# An antibody against a DUF2384 domain: recognition across a loop and a helical face

The site on this DUF2384 domain-containing protein from Rhodoblastus acidophilus presents two kinds of surface. One is a loop displaying histidine, tryptophan and arginine in succession. The other is helical, with methionines and aromatic rings lying beside acidic side chains. An antibody must cover the nonpolar atoms of both while accommodating the polar groups among them. All structures and binding effects described here are calculated, and none is measured.

Target sequence: MNKLIAAIHAAAASFNTAMEDKAIAHAFDQVANLVGLAEHERSLLFGETRDPSRAILALETITAALEFLRTPEATVAWLREQIADAPFHWRSPLALFASDGKMGVEMALFYLRTRLSEASPFHSQHRN

Starting antibody Fv: VH: QVQLQESGAEVMKPGASVKISCKATGYTSEVFSDEWMKQRPGGGLEYIGEINPEKGGAYYNEKFKGKATFTADTSSNTAYMQLSSLTSEDSAVYYCARLEEYGTYWGQGTTLTVSS VL: DIELTQSPATLSVTPGDSVSLSCRASQSIGKVLHWYQQKSHEPPRLLIKYASTLMSGIPSRFSGSGSGTDFTLSINSVETEDFGMYFCGQSLENPRTFGGGTKLEIK

Folding the sequences together gives this model.
């Protein structure tokens, strides 16, 4: 488990520099493999046109979810789980990506960085 | 396609309660929520809240807590909103809307008039 | 709650005119702003989602722009079927909120 998490972080970390489109797509495929995403779920995240800016957002979203949720299994479960709160309105993150594309991915990343961190301020920070 | 049919217009006295229905018919996809909005004459829309009909979880706008109560009956494909302790401020058109996999669908609206 | 302020309240125009409707948010909502049209005795109809994405079946004379707090709905060459109420709405945070509306009416 710790080796798998480290490998996912290493693949995601290789992504956060300015990269060519092929390298971005490859990094996404590596992280999706490590997390265990099905092929149709990867299409929802990356999009039919394989837009690099959407792939960057998707990688940031998966990485943020992994850092907060700690395991690939919890991350994939979260992507599939209906979430009551805005902006999901009982859509799963994957359903939101399907309906709203890149904007869906941006909203999911915003939620992870803001609301999950706020929901656990004393768990997500040292000394809190 | 999904069609939402709301119950008919209501005229009520202050202090009463009313229950508005929203029945879905036609071919549906995965249903995420049934939403409720209020629109006063000449005014904009106010979001009352939403319910997931399968899981029963509801969100209420703080302004409408204690006023509105949502329920759903999956066997009849019908969502309900009950408004309690009616006052003239409750006179409005009430819309339901359904968020599904393939889109959002709106009911035709229910006019509520509260007068003495 | 995120407050949306629409202006003007009423816009009187002749068919063929081009117009712009404004919506301002009380705090940044990114691009999570939607535009609705409502005709008499009808429910709202979604025209534009996420500030600028035109919904299927909506005429190309409609367009949207903006990000953050300031948003604009534009109609190039207004047609007679375009008269009615226009609302903006946000879905970034609960509760969802809507603007007070702009009435587009014939001059």
């Amino acid at each position: 488990m710790n080796k798998l998490i480290a490998a996912i972080h290493a693949a995601a970390a290789s992504f956060n520099t300015a990269m060519e489109d092929k390298a971005i797509a490859h990094a996404f495929d590596q992280v999706a493999n490590l997390v265990g995403l099905a092929e149709h779920e990867r299409s929802l995240l990356f999009g039919e046109t394989r837009d690099p800016s959407r792939a960057i957002l998707a990688l940031e979203t998966i990485t943020a979810a992994l850092e907060f949720l700690r395991t690939p299994e919890a991350t994939v479960a979260w992507l599939r789980e209906q979430i009551a709160d805005a902006p999901f309105h009982w859509r799963s993150p994957l359903a939101l990506f399907a309906s709203d594309g890149k904007m869906g991915v941006e909203m999911a990343l915003f939620y992870l960085r803001t609301r999950l961190s706020e929901a656990s301020p004393f768990h997500s920070q040292h000394r809190n | 396609q999904v069609q939402l049919q709301e119950s008919g217009a209501e005229v009520m006295k202050p202090g009463a309660s009313v229950k508005i229905s929203c029945k879905a018919t036609g071919y549906t996809s995965e249903v995420f929520s049934d939403e409720w909005m209020k629109q006063r004459p000449g005014g904009g829309l106010e979001y009352i809240g939403e319910i997931n009909p399968e899981k029963g979880g509801a969100y209420y706008n703080e302004k409408f807590k204690g006023k509105a109560t949502f329920t759903a009956d999956t066997s009849s494909n019908t969502a309900y909103m009950q408004l309690s302790s009616l006052t003239s401020e409750d006179s409005a058109v009430y819309y339901c809307a359904r968020l599904e996999e393939y889109g959002t669908y709106w009911g035709q609206g229910t006019t509520l008039t509260v007068s003495s | 709650d995120i407050e949306l302020t629409q202006s003007p309240a009423t816009l009187s125009v002749t068919p063929g005119d081009s117009v712009s409707l404004s919506c301002r948010a009380s705090q940044s909502i990114g691009k999570v702003l939607h535009w609705y049209q409502q005709k008499s005795h009808e429910p709202p109809r979604l025209l534009i989602k996420y500030a600028s994405t035109l919904m299927s079946g909506i005429p190309s004379r409609f367009s949207g722009s903006g990000s953050g707090t300031d948003f604009t709905l534009s109609i190039n060459s207004v047609e007679t079927e375009d008269f009615g109420m226009y609302f903006c709405g946000q879905s970034l945070e609960n509760p969802r909120t809507f603007g007070g509306g702009t009435k587009l009416e014939i001059k």

Numbering is sequential along each chain. Antibody residues are marked HC (heavy chain) or LC (light chain), and unmarked residues belong to the target. Each variant is compared with the parent sequence, the most favorable design up to that point.

In the starting model, HC Phe32, Glu50, Asn52, Lys55 and Leu99 gather around the loop bearing His89, Trp90 and Arg91. On the helical side, LC Tyr50 meets Asp100, Met103 and Met107, and LC Leu92 meets Phe110.

## HC Phe32Ile and LC Arg96Ser

With HC Phe32Ile and LC Arg96Ser in place, predicted binding falls steeply. In the parent, HC Phe32 lies against Trp90, Arg91 and Ala95, and LC Arg96 against His89. Both replacements reduce the surface offered to the loop, but the variant cannot be placed reliably on the target, so its contacts are unknown. Neither is kept.

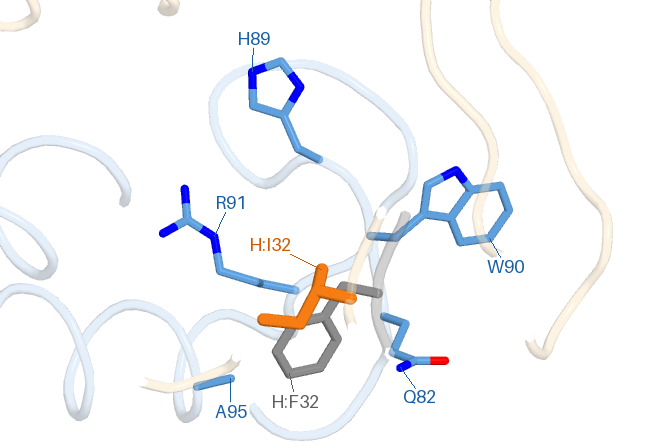
HC Phe32Ile near His89, Trp90, Arg91 and Ala95, with the old side chain gray, the new one orange and target residues blue. Dashes in these pictures mark polar contacts in a single prediction; the discussion ignores those that don't recur across predictions.

## HC Ser33Leu and LC Leu92Val

The binder is altered by HC Ser33Leu and LC Leu92Val, and its computed grip is greatly loosened. HC Ser33 originally grazes His89 and Trp90, while LC Leu92 rests on Phe110. Leucine could crowd the loop, and valine could fall short of the ring. No dependable complex emerges to test either idea, and the parent stands.

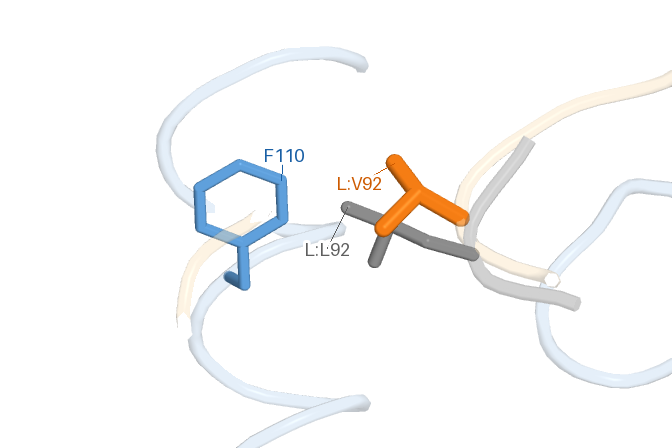
LC Leu92Val beside Phe110.

## HC Gly57Lys

Introduce HC Gly57Lys and the prediction is a decline in binding. Lysine turns a glancing contact with Trp90 into a fuller one. However, HC Phe32 loses Ala95, and HC Leu99 trades Arg91 for His89. The added side chain may shift the heavy chain's seating at a net cost, and glycine stays.

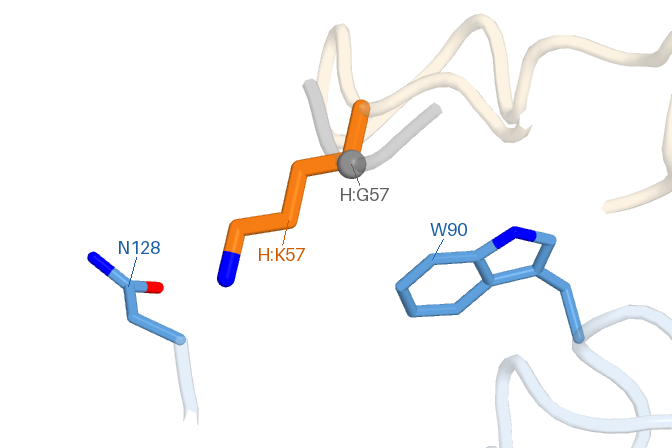
HC Gly57Lys with Trp90 and Asn128.

## HC Phe32Arg

The variant HC Phe32Arg is classified as reducing predicted affinity. Where phenylalanine spans Trp90, Arg91 and Ala95, arginine only brushes Trp90, and HC Leu99 also parts from Arg91. A flexible cation is probably a poor substitute for a ring next to the target's own arginine. The replacement is dropped.

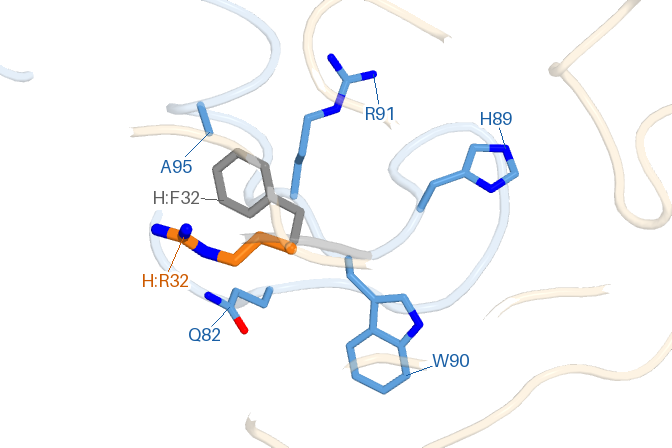
HC Phe32Arg near His89, Trp90, Arg91 and Ala95.

## LC Leu92Met

Our model estimates that LC Leu92Met boosts binding. Leucine engages Phe110 alone, whereas methionine also reaches Pro87 and Tyr111. Its longer, unbranched chain and polarizable sulfur plausibly suit the space among these rings. LC Lys31 also gains a salt bridge to Glu106. This variant becomes the parent sequence.

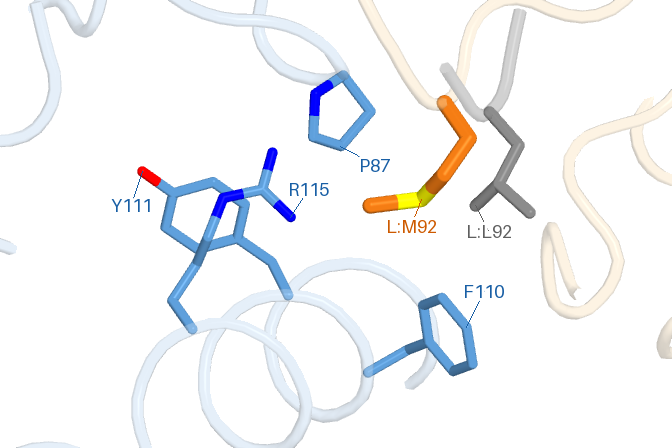
LC Leu92Met among Pro87, Phe110, Tyr111 and Arg115.

## LC Thr53Phe and LC Ser91Asp

With LC Thr53Phe and LC Ser91Asp in place, predicted binding rises. LC Ser91 hydrogen-bonds to His89 through its backbone; aspartate both hydrogen-bonds to the histidine and nestles against it, and a carboxylate is a natural partner for an imidazole NH. LC Phe53 just reaches Met103, where threonine has no lasting contact, while LC Lys31 leaves that methionine. The two replacements are carried forward together, their separate contributions unresolved.

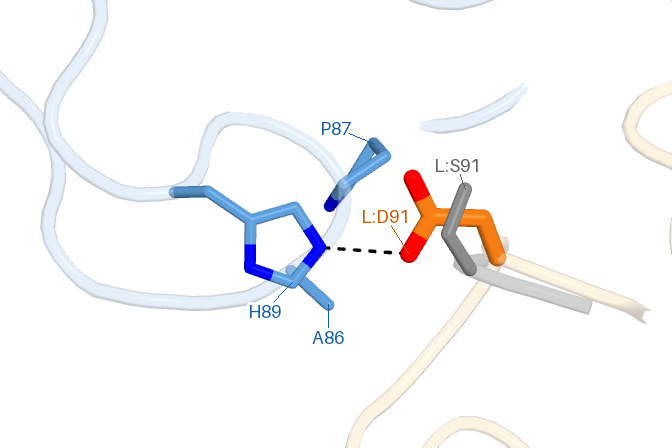
LC Ser91Asp beside Ala86, Pro87 and His89.

## HC Lys55Tyr and LC Asp91Thr

The binder is altered by HC Lys55Tyr and LC Asp91Thr, and its modelled grip is severely weakened. In the parent, HC Lys55 hydrogen-bonds to Gln82 and touches Trp90, while LC Asp91 holds His89. Changing two polar partners of the loop together may be too disruptive, although the variant's placement is too uncertain to show this. Both are discarded.

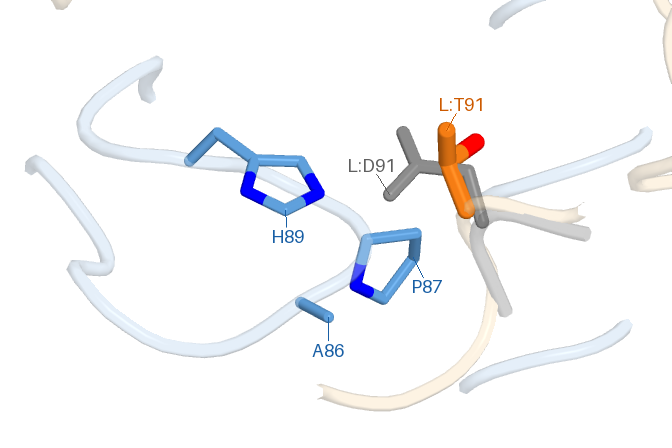
LC Asp91Thr beside Ala86, Pro87 and His89.

## HC Phe32Gln

Introduce HC Phe32Gln and the computed result is poorer binding. In the current parent, phenylalanine touches Trp90 and Arg91. Glutamine keeps only Arg91, and a new contact between HC Leu99 and His89 does not compensate. An amide seems less suited than a ring to this spot, so phenylalanine remains.

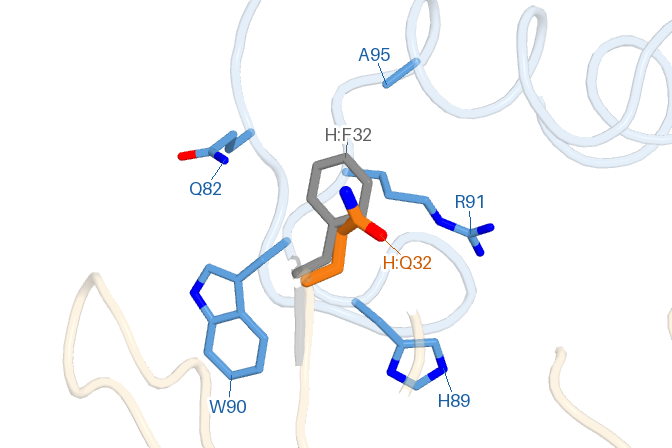
HC Phe32Gln near His89, Trp90, Arg91 and Ala95.

## HC Ala58Thr, LC Val32Asn and LC Glu93Phe

The variant combining HC Ala58Thr, LC Val32Asn and LC Glu93Phe is classified as enhancing predicted affinity. LC Glu93 hardly reaches Ala86, but phenylalanine settles against Phe110, Thr114 and Arg115, offering a flat nonpolar face to the helix. HC Thr58 adds a faint touch on Trp90, and LC Asn32 preserves valine's contact with Met107.

Nearby, the LC Met92 backbone gains a hydrogen bond to Arg115 and LC Lys31 returns to Met103, while LC Asn94 loses Ala86 and LC Arg96 loses His89. The new ring makes the most visible difference, but no variant isolates it. All three replacements enter the parent sequence.

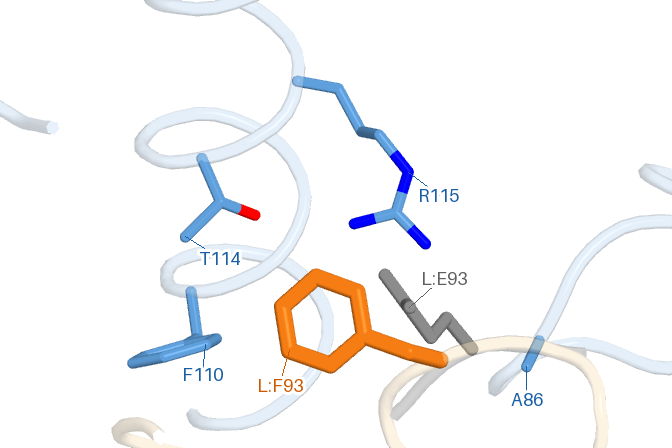
LC Glu93Phe with Ala86, Phe110, Thr114 and Arg115.

## HC Ser33Gly, LC Lys31Thr and LC Tyr50Asn

Our model estimates that HC Ser33Gly, LC Lys31Thr and LC Tyr50Asn together diminish binding. Each shortens a side chain. Glycine forfeits serine's light contact with the loop, and threonine gives up Met103 and the salt bridge to Glu106. Asparagine retains Met103 but loses tyrosine's contacts with Met107 and Asp100, including the hydrogen bond.

LC Phe53 moves closer to Met103, yet HC Phe32 loses Trp90 and LC Asn32 loses Met107. The accumulated losses probably explain the decline, and the parent is retained.

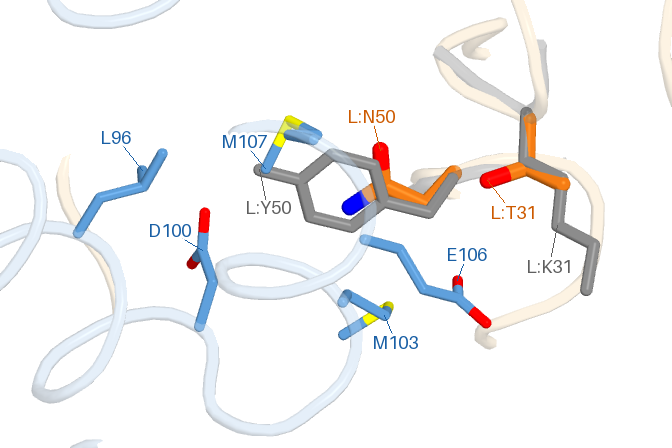
LC Tyr50Asn and LC Lys31Thr facing Asp100, Met103, Glu106 and Met107.

## HC Asn52Tyr

With HC Asn52Tyr in place, predicted binding drops sharply. Tyrosine contacts Trp90 as asparagine does, but HC Phe32 loses that tryptophan, HC Lys55 its hydrogen bond to Gln82, and LC Lys31 its salt bridge to Glu106. Only LC Phe53 gains, against Met103. The pattern suggests that the larger residue unsettles both chains, and asparagine stays.

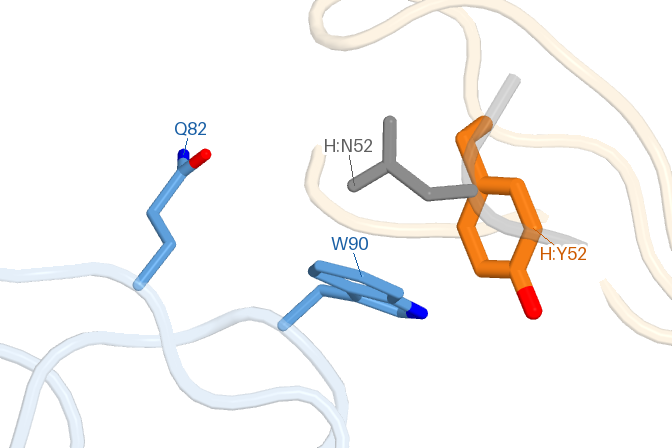
HC Asn52Tyr beside Gln82 and Trp90.

## HC Phe32Gln, LC Gly30Val and LC Met92Phe

The binder is altered by HC Phe32Gln, LC Gly30Val and LC Met92Phe, and its expected grip is loosened. Valine meets Phe110 more fully than glycine, and LC Phe92 adds Met107 to methionine's contacts. However, LC Phe93 loses Phe110, perhaps through crowding, and the salt bridge between LC Lys31 and Glu106 disappears. HC Gln32 again misses Trp90. Because that replacement is unfavorable alone, the light-chain changes cannot be judged separately. None is adopted.

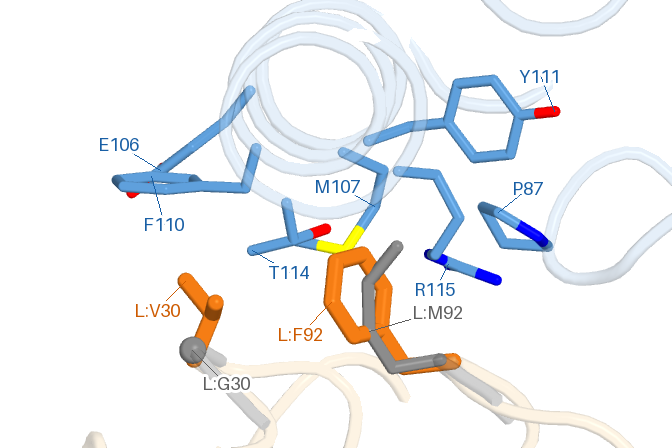
LC Met92Phe and LC Gly30Val near Pro87, Met107, Phe110 and Tyr111.

## LC Tyr50Met and LC Asn94His

Introduce LC Tyr50Met and LC Asn94His and there is little shift in predicted binding. Methionine keeps Met103 and Met107 but abandons Asp100. Histidine exchanges asparagine's hydrogen bond to Asp85 for close contact with Asp85 and Ala86.

HC Ser33 and HC Glu50 close on Trp90 and HC Leu99 on His89, while LC Lys31 loses Met103 and LC Asn32 loses Met107. Gains on the loop may balance losses on the helical face. The parent is unchanged.

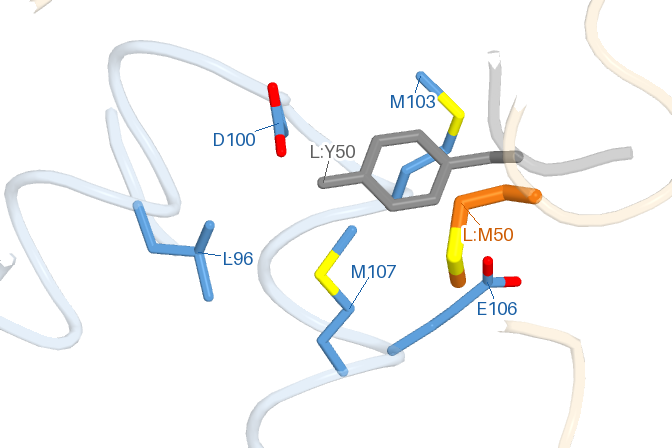
LC Tyr50Met facing Asp100, Met103 and Met107.

## HC Phe32His and LC Gly30Ala

The variant with HC Phe32His and LC Gly30Ala is classified as roughly neutral for predicted affinity. Histidine holds neither Trp90 nor Arg91 steadily, and HC Leu99 loses Arg91. Alanine's methyl group firms up the marginal contact glycine makes with Phe110. That gain might offset the losses, but the contacts do not fully explain the result. Neither replacement is carried forward.

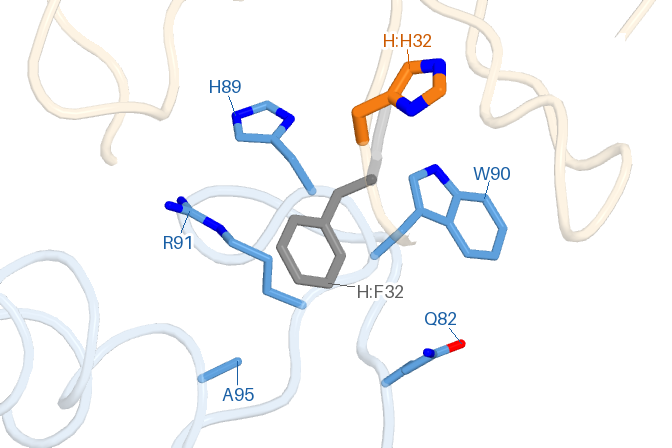
HC Phe32His near His89, Trp90, Arg91 and Ala95.

## HC Lys55Ser, HC Leu99Tyr and LC Tyr50Leu

Our model estimates that HC Lys55Ser, HC Leu99Tyr and LC Tyr50Leu jointly weaken binding. HC Tyr99 keeps leucine's contact with Arg91, adds a hydrogen bond to it and reaches His89, while HC Ser33 and HC Glu50 close on Trp90. Against this, HC Ser55 loses the hydrogen bond to Gln82 and only skims Trp90. LC Leu50 covers the same residues as tyrosine but cannot hydrogen-bond to Asp100. The lost bonds may outweigh the gains, and the variant is set aside.

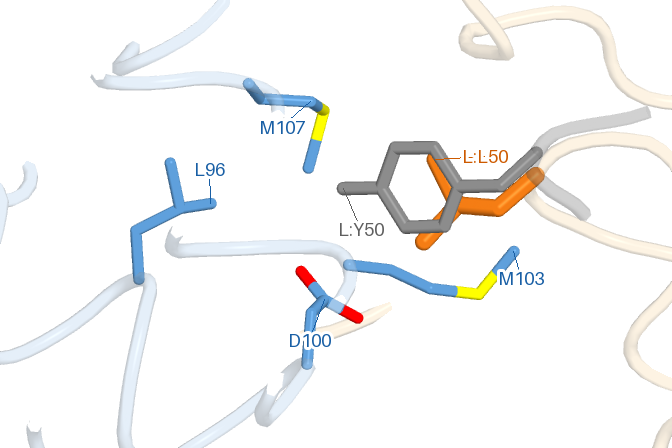
LC Tyr50Leu facing Leu96, Asp100, Met103 and Met107.

## HC Glu50Arg

With HC Glu50Arg in place, computed binding falls. Arginine still touches His89 but lacks glutamate's hydrogen bond to it. LC Asp91 also loses its close fit against His89 and LC Lys31 leaves Met103, although HC Leu99 gains the histidine. This imidazole appears to prefer an acceptor to a cationic donor, so glutamate is kept.

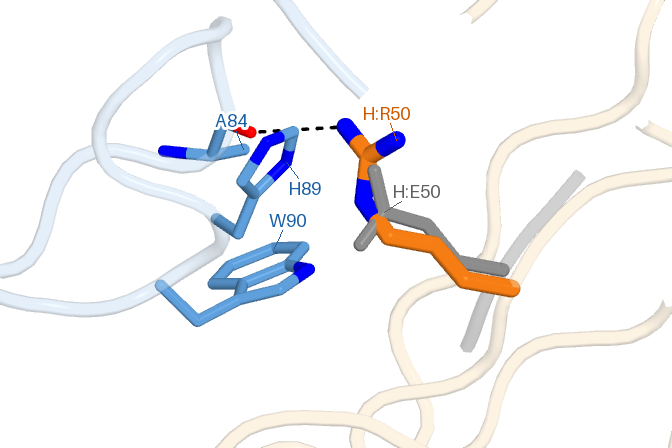
HC Glu50Arg with Ala84, His89 and Trp90.

## What the target asks of a binder

The best design carries HC Ala58Thr and LC Val32Asn, Thr53Phe, Ser91Asp, Leu92Met and Glu93Phe. It is predicted to bind far better than the starting antibody, with a confidently modelled interface.

Final sequence: VH: QVQLQESGAEVMKPGASVKISCKATGYTSEVFSDEWMKQRPGGGLEYIGEINPEKGGTYYNEKFKGKATFTADTSSNTAYMQLSSLTSEDSAVYYCARLEEYGTYWGQGTTLTVSS VL: DIELTQSPATLSVTPGDSVSLSCRASQSIGKNLHWYQQKSHEPPRLLIKYASFLMSGIPSRFSGSGSGTDFTLSINSVETEDFGMYFCGQDMFNPRTFGGGTKLEIK

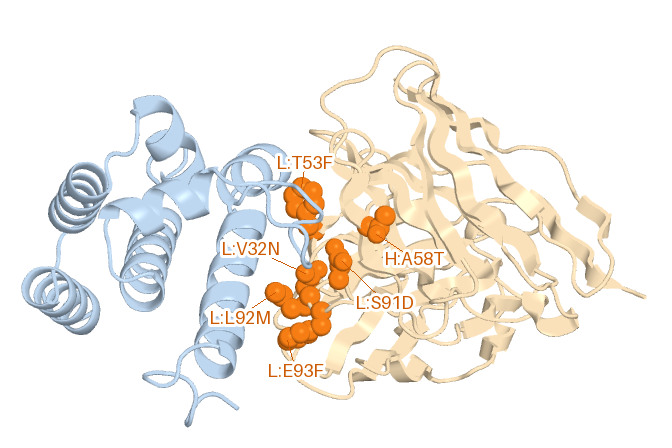
The final complex, with the target pale blue, the binder pale orange and side chains that differ from the start shown as orange spheres.

On the loop, the predictions favor carboxylates at HC 50 and LC 91 for His89, a compact asparagine at HC 52 beside Trp90, and phenylalanine at HC 32 across Trp90 and Arg91. HC Lys55 supplies a hydrogen bond to Gln82, and HC Leu99 supports Arg91.

On the helical face, they favor a flexible nonpolar methionine at LC 92 among Pro87, Phe110 and Tyr111, with an aromatic neighbor at LC 93 reaching Thr114 and Arg115. LC Lys31 and LC Lys49 complement Glu106 and Asp100. LC Tyr50 combines a hydrogen bond to Asp100 with cover for Met103 and Met107, although methionine is tolerated there in one combination.

The predictions disfavor arginine at HC 32 or HC 50, glutamine at HC 32, lysine at HC 57 and especially tyrosine at HC 52. Around Trp90, added bulk tends to cost the contacts that neighboring residues already make.